Scientist: Our target is an SCP2 domain-containing protein. The site is a largely helical, hydrophobic surface beside a short strand.

The target sequence: MSAKELLGQIVGRANGNEAVKKDLTGFNKVFQFKVSDSSPFYVAIENGSVALKDGDAPSPSATITGTDAVLSDMFSGKLDPIKAFMAGQIKVSGDVFSTQKLTGVISKLRA

The starting nanobody, numbered sequentially: EVQLVESGGGQVETGGSLRLSCQASGSVRTIQLIAWFRQRPGKEREFVATIFYIFDKITYGSSVKGRFTISRDNAKSTVYLQMNSLKPEDTAVYYCYAKTADSESWGQGTQVTVSS

Backbone model:
């Protein structure tokens, strides 16, 4: 299963979870995923809703870069994100303070 | 670019406490981690503690674990190092360090002296 497909499942669960939607109220951010061996996609969070979209966002809050395999392993819980970051398997740029909330949502809602 | 200013250093007796502050300015929302390092007399700079901002995770060097606590106040763009149960071996210049995607920044350092 691709990183985009796994994240799509997580996004769907977030939109169906009232506690997550409440936690995301007032958190309006866009997270770009640059997949070095596949097409890019991004997550937009606005007014408690989460959307997964193809391609490049016009002004992402933060950008996460990695291969499809690395991102898939992170989204499925097979790979520790800190380990991947320290090994250089992912790179993060932009507003990294806001990535903490995204990381928490992913961890809570992954398969 | 990120600028870091440490404060809170000074002299304290063995067993005492000090709290260091590291105030960040500039592109603070791009910081991926903030860490404290120290340089003891005649030694190389060594790791003390880190906050990984991306992961909201904290780690400590083995020599300070249980005695030192790193924390942050995002509203003030400030990271703290609470140092308890201080020993003469903790005497050092303490440096704040920040990493972004493209750069690293160091503070000027603040002296901590622990007397017997």
């Amino acid at each position: 299963m691709s990183a985009k497909e796994l994240l799509g499942q997580i996004v769907g669960r977030a939109n169906g979870n009232e506690a997550v939607k409440k936690d995301l109220t007032g958190f309006n951010k866009v997270f770009q995923f640059k997949v070095s061996d596949s097409s890019p996609f991004y997550v937009a969070i606005e007014n408690g809703s989460v959307a997964l979209k193809d391609g490049d966002a016009p002004s992402p809050s933060a950008t996460i870069t990695g291969t499809d395999a690395v991102l898939s392993d992170m989204f499925s819980g097979k790979l520790d994100p800190i380990k991947a970051f320290m090994a250089g398997q992912i790179k993060v740029s932009g507003d990294v303070f806001s990535t903490q909330k995204l990381t928490g949502v992913i961890s809570k809602l992954r398969a | 670019e990120v600028q870091l200013v440490e404060s809170g250093g000074g002299q304290v007796e063995t067993g005492g406490s000090l709290r260091l502050s590291c105030q960040a300015s500039g592109s603070v929302r791009t910081i991926q981690l903030i860490a404290w390092f120290r340089q003891r007399p005649g030694k190389e700079r060594e790791f003390v503690a880190t906050i990984f901002y991306i992961f909201d995770k904290i780690t400590y060097g083995s020599s300070v674990k249980g005695r030192f606590t790193i924390s942050r106040d995002n509203a003030k763009s400030t990271v703290y190092l609470q140092m308890n149960s201080l020993k003469p071996e903790d005497t050092a210049v303490y440096y704040c360090y920040a990493k972004t995607a493209d750069s690293e920044s160091w503070g000027q350092g603040t002296q901590v002296t622990v007397s017997s």

Colleague: The structures and binding effects are all computed estimates, which experiments would have to confirm.

Scientist: What about tyrosine in place of Thr30, arginine in place of Gln32 and leucine in place of Ile54? Thr30 grazes target Gly94 and Val96, while the other two contact Phe85 and Val92.

Colleague: Predicted affinity falls. No reliable pose emerges, and the three effects can't be separated.

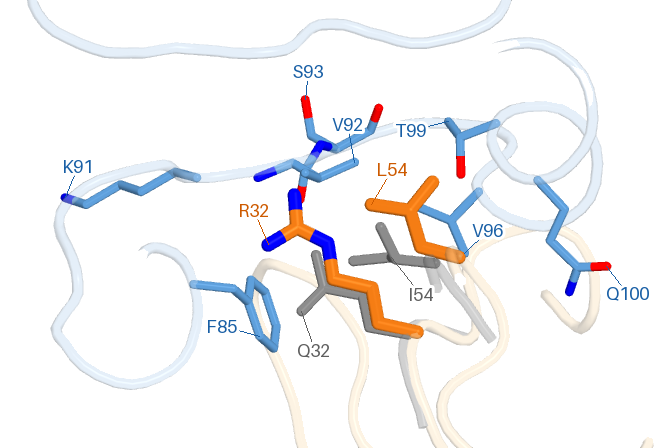
Leucine in place of Ile54 and arginine in place of Gln32, overlaid on the parent pose (old gray, new orange), with target Phe85 and Val92 in blue. Each close-up shows one of several predicted models, with close polar atoms joined by dashes; the discussion ignores those that don't recur across predictions.

Scientist: And valine in place of Ile31, asparagine in place of Phe55 and tyrosine in place of Asp56? On the target, Ile31 brushes Val96, Phe55 covers Pro81, Ile82 and Phe85, and Asp56 meets Gln100.

Colleague: That mutant ranks lower, with no dependable pose. Losing a ring from a hydrophobic patch may contribute.

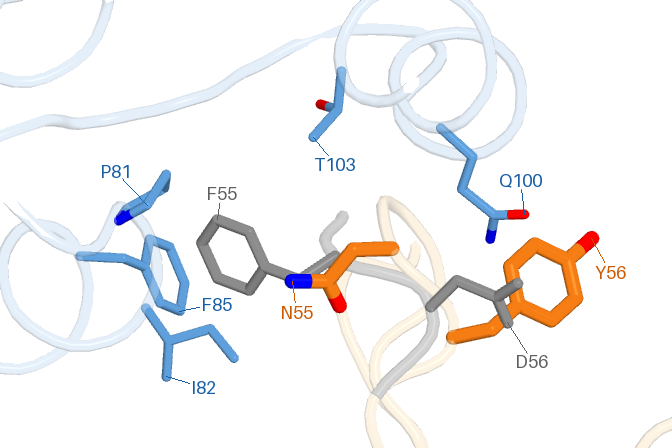
Asparagine in place of Phe55 and tyrosine in place of Asp56, overlaid near target Phe85 and Gln100.

Scientist: Take phenylalanine in place of Leu33, leucine in place of Phe52 and serine in place of Thr59. Only Phe52 has a steady contact, with target Met86.

Colleague: Computed binding goes up sharply, making this the parent sequence. Phe33 lies against target Phe85 and Met86, Leu52 against Pro81, Ile82 and Phe85, and Ser59 against Ile82. Binder Phe47 and Thr50 also join the interface. Relocating the ring may improve the fit, though no substitution is isolated.

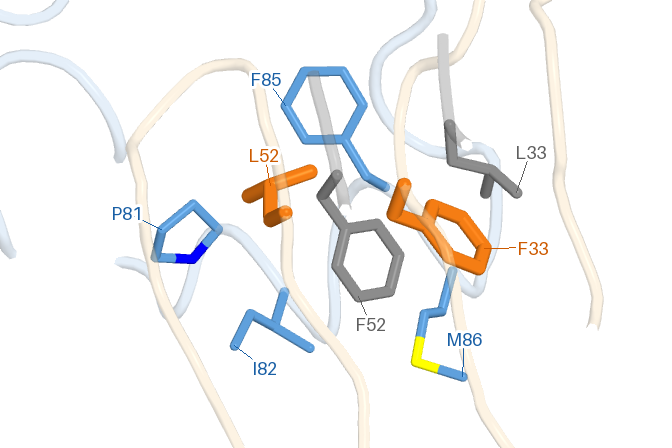
Leucine in place of Phe52 and phenylalanine in place of Leu33, near target Phe85 and Met86.

Scientist: Next, valine in place of that Leu52 and tyrosine in place of Ile54, which touches target Phe85, Val92, Val96 and Thr103?

Colleague: It ranks far lower. Val52 loses target Pro81, while Tyr54 reaches Ile64, Met74 and Thr99. The contacts don't clearly explain the drop, though tyrosine may be too bulky.

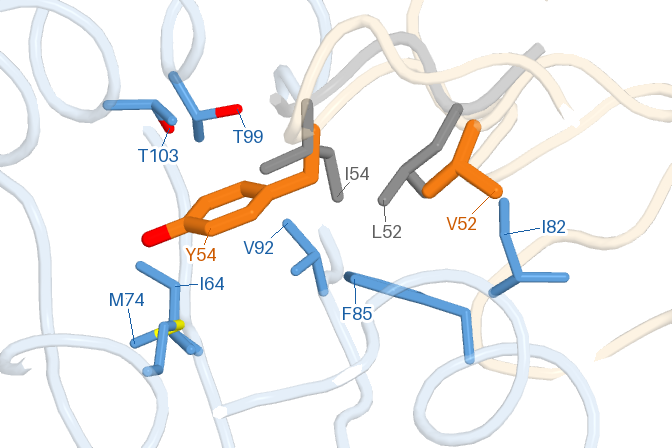
Tyrosine in place of Ile54 and valine in place of Leu52, near target Met74 and Phe85.

Scientist: What of isoleucine in place of Thr30, which only skims target Gly94 and Val96?

Colleague: Predicted affinity falls steeply, leaving no trustworthy pose. Threonine's small size or hydroxyl may help shape CDR1.

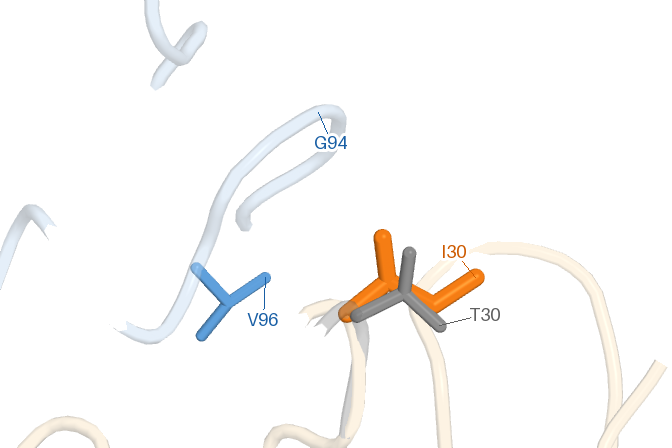
Isoleucine in place of Thr30, overlaid near target Gly94 and Val96.

Scientist: And leucine in place of Arg29? The arginine forms a salt bridge with target Asp95, rests on Phe97 and makes backbone hydrogen bonds to Val96 and Phe97.

Colleague: That is computed to be strongly unfavorable. The pose is uncertain, but leucine cannot pair with the aspartate's charge, a likely cost.

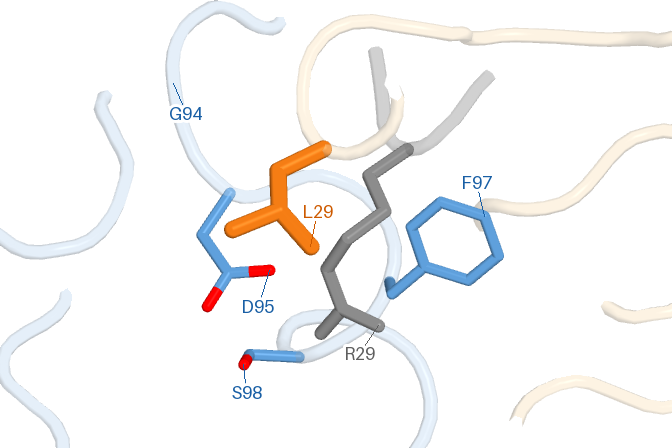
Leucine in place of Arg29, near target Asp95 and Phe97.

Scientist: How about serine in place of Ile54, which sits against target Phe85, Val92, Val96 and Thr103?

Colleague: It outperforms in silico and becomes the parent sequence. Ser54 keeps a backbone hydrogen bond to target Thr103 and adds a hydrogen bond to Thr99. A small polar group seems to suit this spot between threonines better than hydrophobic bulk.

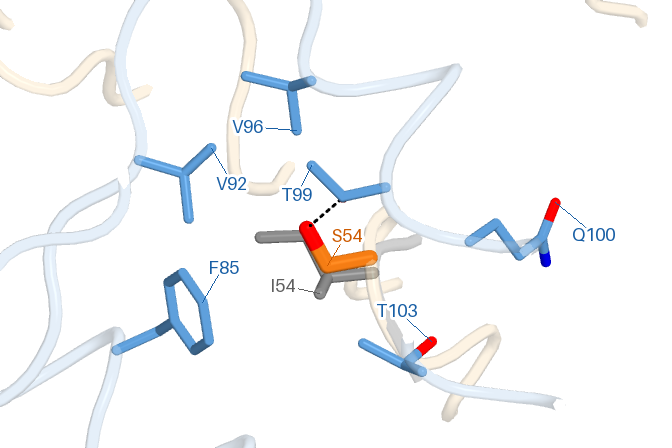
Serine in place of Ile54, near target Thr99 and Thr103.

Scientist: Consider tyrosine in place of Phe33, histidine in place of Tyr53 and proline in place of Lys57. On the target, Phe33 touches Phe85 and Met86, Tyr53 meets Phe97, and Lys57 meets Pro81 and Ile82.

Colleague: Computed binding goes far down, without a credible pose. A buried hydroxyl, a smaller ring or a proline distorting CDR2 could each be responsible.

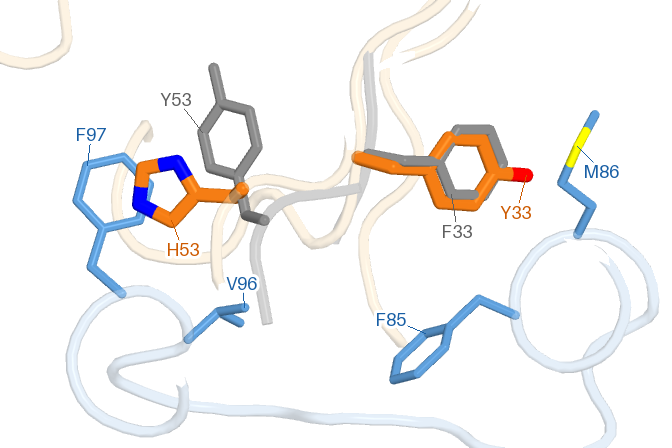
Tyrosine in place of Phe33 and histidine in place of Tyr53, overlaid near target Met86 and Phe97.

Scientist: Suppose isoleucine in place of Thr30 comes with valine in place of Ser59. Thr30 brushes target Val92, Gly94 and Val96, and Ser59 touches Ile82.

Colleague: The mutant ranks much lower and can't be placed reliably. Ile30 was already unfavorable alone, so this says little about Val59.

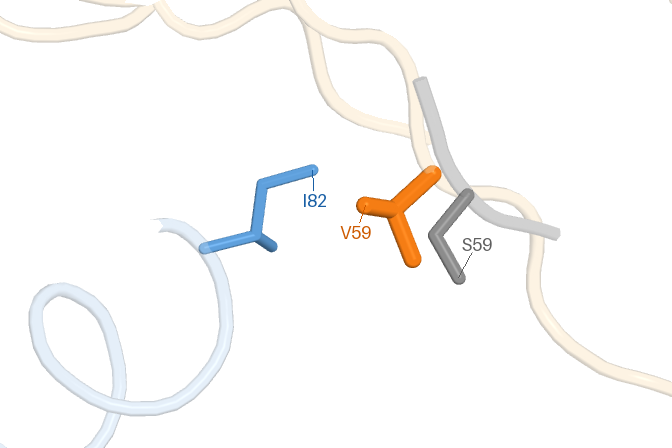
Valine in place of Ser59, near target Ile82.

Scientist: And asparagine in place of Asp56, which lies against target Gln100 and hydrogen-bonds to it?

Colleague: Predicted affinity is about level, so the parent sequence stays. Asn56 only grazes that glutamine, suggesting the bond contributes little.

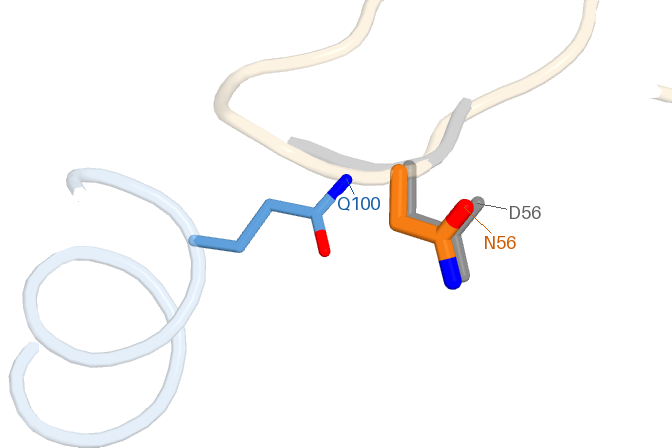
Asparagine in place of Asp56, near target Gln100.

Scientist: What about asparagine in place of Gln32 and tryptophan in place of Phe55? Gln32 touches target Phe85 and hydrogen-bonds to Val92's backbone. Phe55 contacts target Met74, Pro81, Phe85 and Thr103.

Colleague: Predicted affinity rises, and both enter the parent sequence. Asn32 keeps those contacts and also packs against target Val92, while Trp55 adds target Phe75 and Ile90. The larger ring plausibly fills a hydrophobic pocket better, though either substitution could drive the gain.

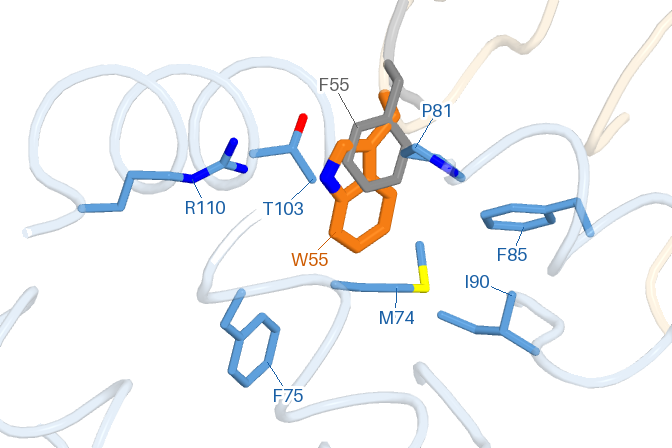
Tryptophan in place of Phe55, near target Phe75 and Ile90.

Scientist: Then tyrosine in place of Asn32, and arginine in place of both Tyr53 and Lys57? On the target, Asn32 contacts Phe85 and Val92, Tyr53 contacts Phe97 and Gln100, and Lys57 touches Ile82.

Colleague: It underperforms badly in silico, with no settled pose. Tyrosine might crowd the target strand, or arginine might replace the ring at 53 poorly.

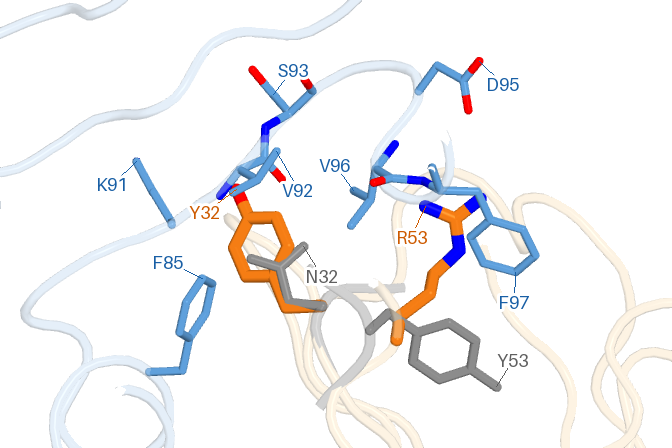
Tyrosine in place of Asn32 and arginine in place of Tyr53, overlaid near target Val92 and Phe97.

Scientist: From those same contacts, what about threonine in place of Asn32 with arginine in place of Tyr53?

Colleague: Computed binding goes down heavily, and the pose is again unresolved. Arg53 is the shared suspect, but both mutants also lose Asn32.

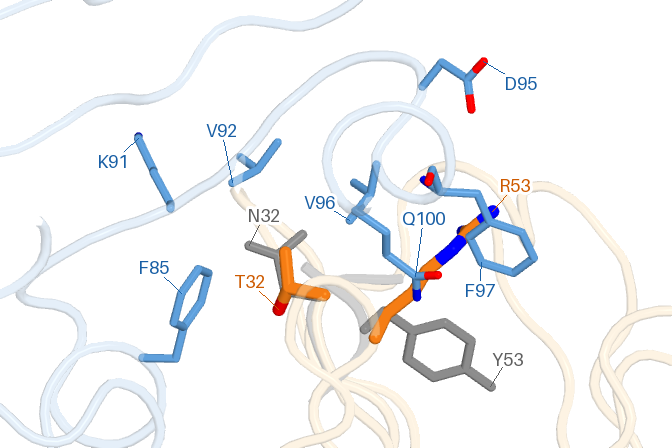
Threonine in place of Asn32 and arginine in place of Tyr53, overlaid near target Val92 and Phe97.

Scientist: And leucine in place of Ser54, which hydrogen-bonds to target Thr99 and Thr103?

Colleague: It ranks lower. Leu54 touches target Phe85, Val92 and Val96 but loses the Thr99 bond, and Trp55 loses target Ile90. Bulk here may both cost a polar contact and displace the neighboring ring.

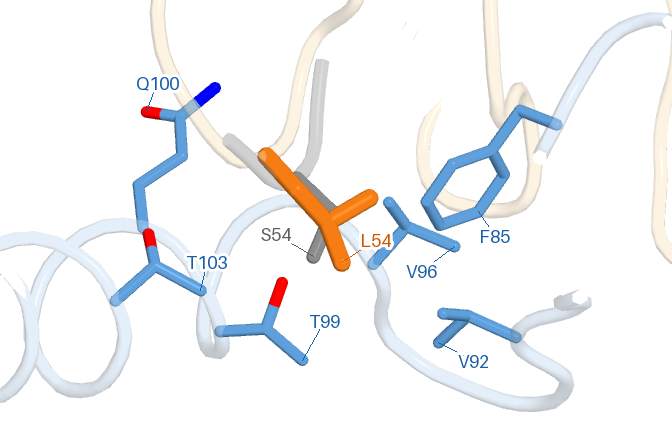
Leucine in place of Ser54, near target Val92 and Thr99.

Scientist: Take glycine in place of Asn32 and isoleucine in place of Leu52. Asn32 meets target Phe85 and Val92, and Leu52 meets Pro81, Ile82 and Phe85.

Colleague: The pair is computed to be very unfavorable, with no convincing pose. Glycine has no side chain to reach the target strand, which may matter, but isoleucine's share is unknown.

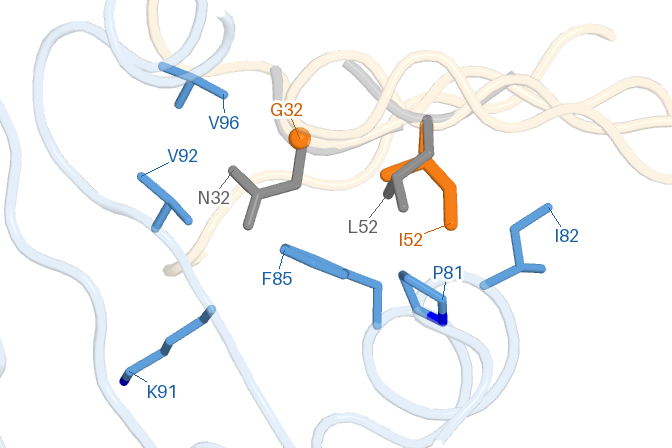
Isoleucine in place of Leu52 and glycine in place of Asn32, overlaid near target Ile82 and Val92.

Scientist: What about threonine in place of Leu52, on that same patch?

Colleague: The ranking is essentially unchanged, and leucine stays. Thr52 keeps target Ile82 and Phe85 but loses Pro81, while Ser54 gains target Phe85. The proline contact appears dispensable here.

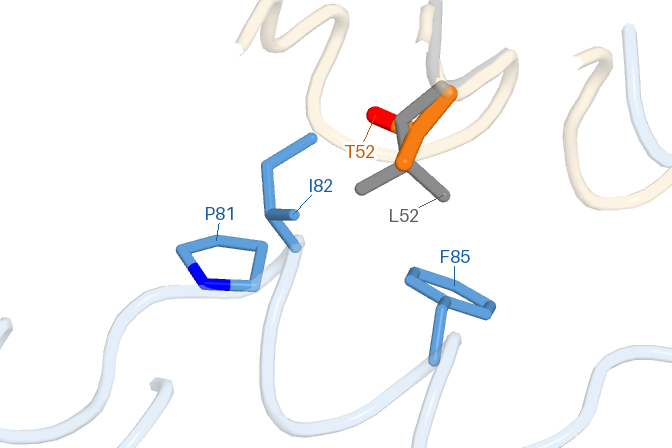
Threonine in place of Leu52, near target Pro81, Ile82 and Phe85.

Scientist: Which design comes out best overall?

Colleague: The one carrying Asn32, Phe33, Leu52, Ser54, Trp55 and Ser59. It ranks far higher than the start, with a confidently predicted interface.

Its sequence: EVQLVESGGGQVETGGSLRLSCQASGSVRTINFIAWFRQRPGKEREFVATILYSWDKISYGSSVKGRFTISRDNAKSTVYLQMNSLKPEDTAVYYCYAKTADSESWGQGTQVTVSS

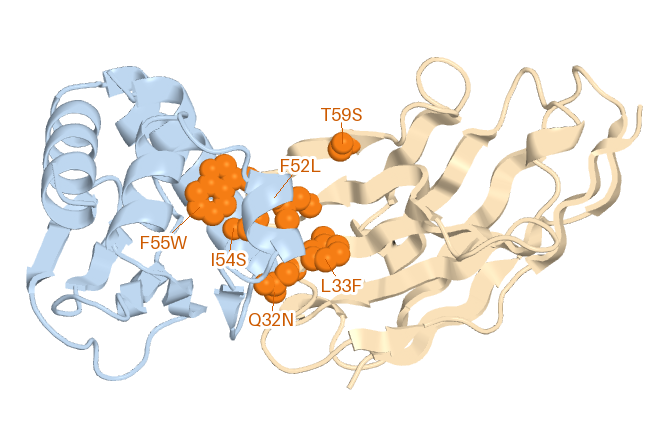
The final complex, with the target pale blue, the binder pale orange and substituted side chains as orange spheres.

Scientist: So what does this target want from a binder?

Colleague: The predictions favor hydrophobic cover around target Phe85: a large ring at binder position 55, phenylalanine at 33, and leucine or threonine at 52, although those rings arrived alongside other substitutions. They favor polar partners nearby: Arg29 for target Asp95, a small Ser54 for target Thr99, and probably an amide at 32 for the target's Val92 backbone. Tyr53 is probably worth keeping against target Phe97, while position 56 accepts aspartate or asparagine. They argue against losing Arg29 or putting bulky hydrophobic residues at 30 or 54, even where that adds contacts.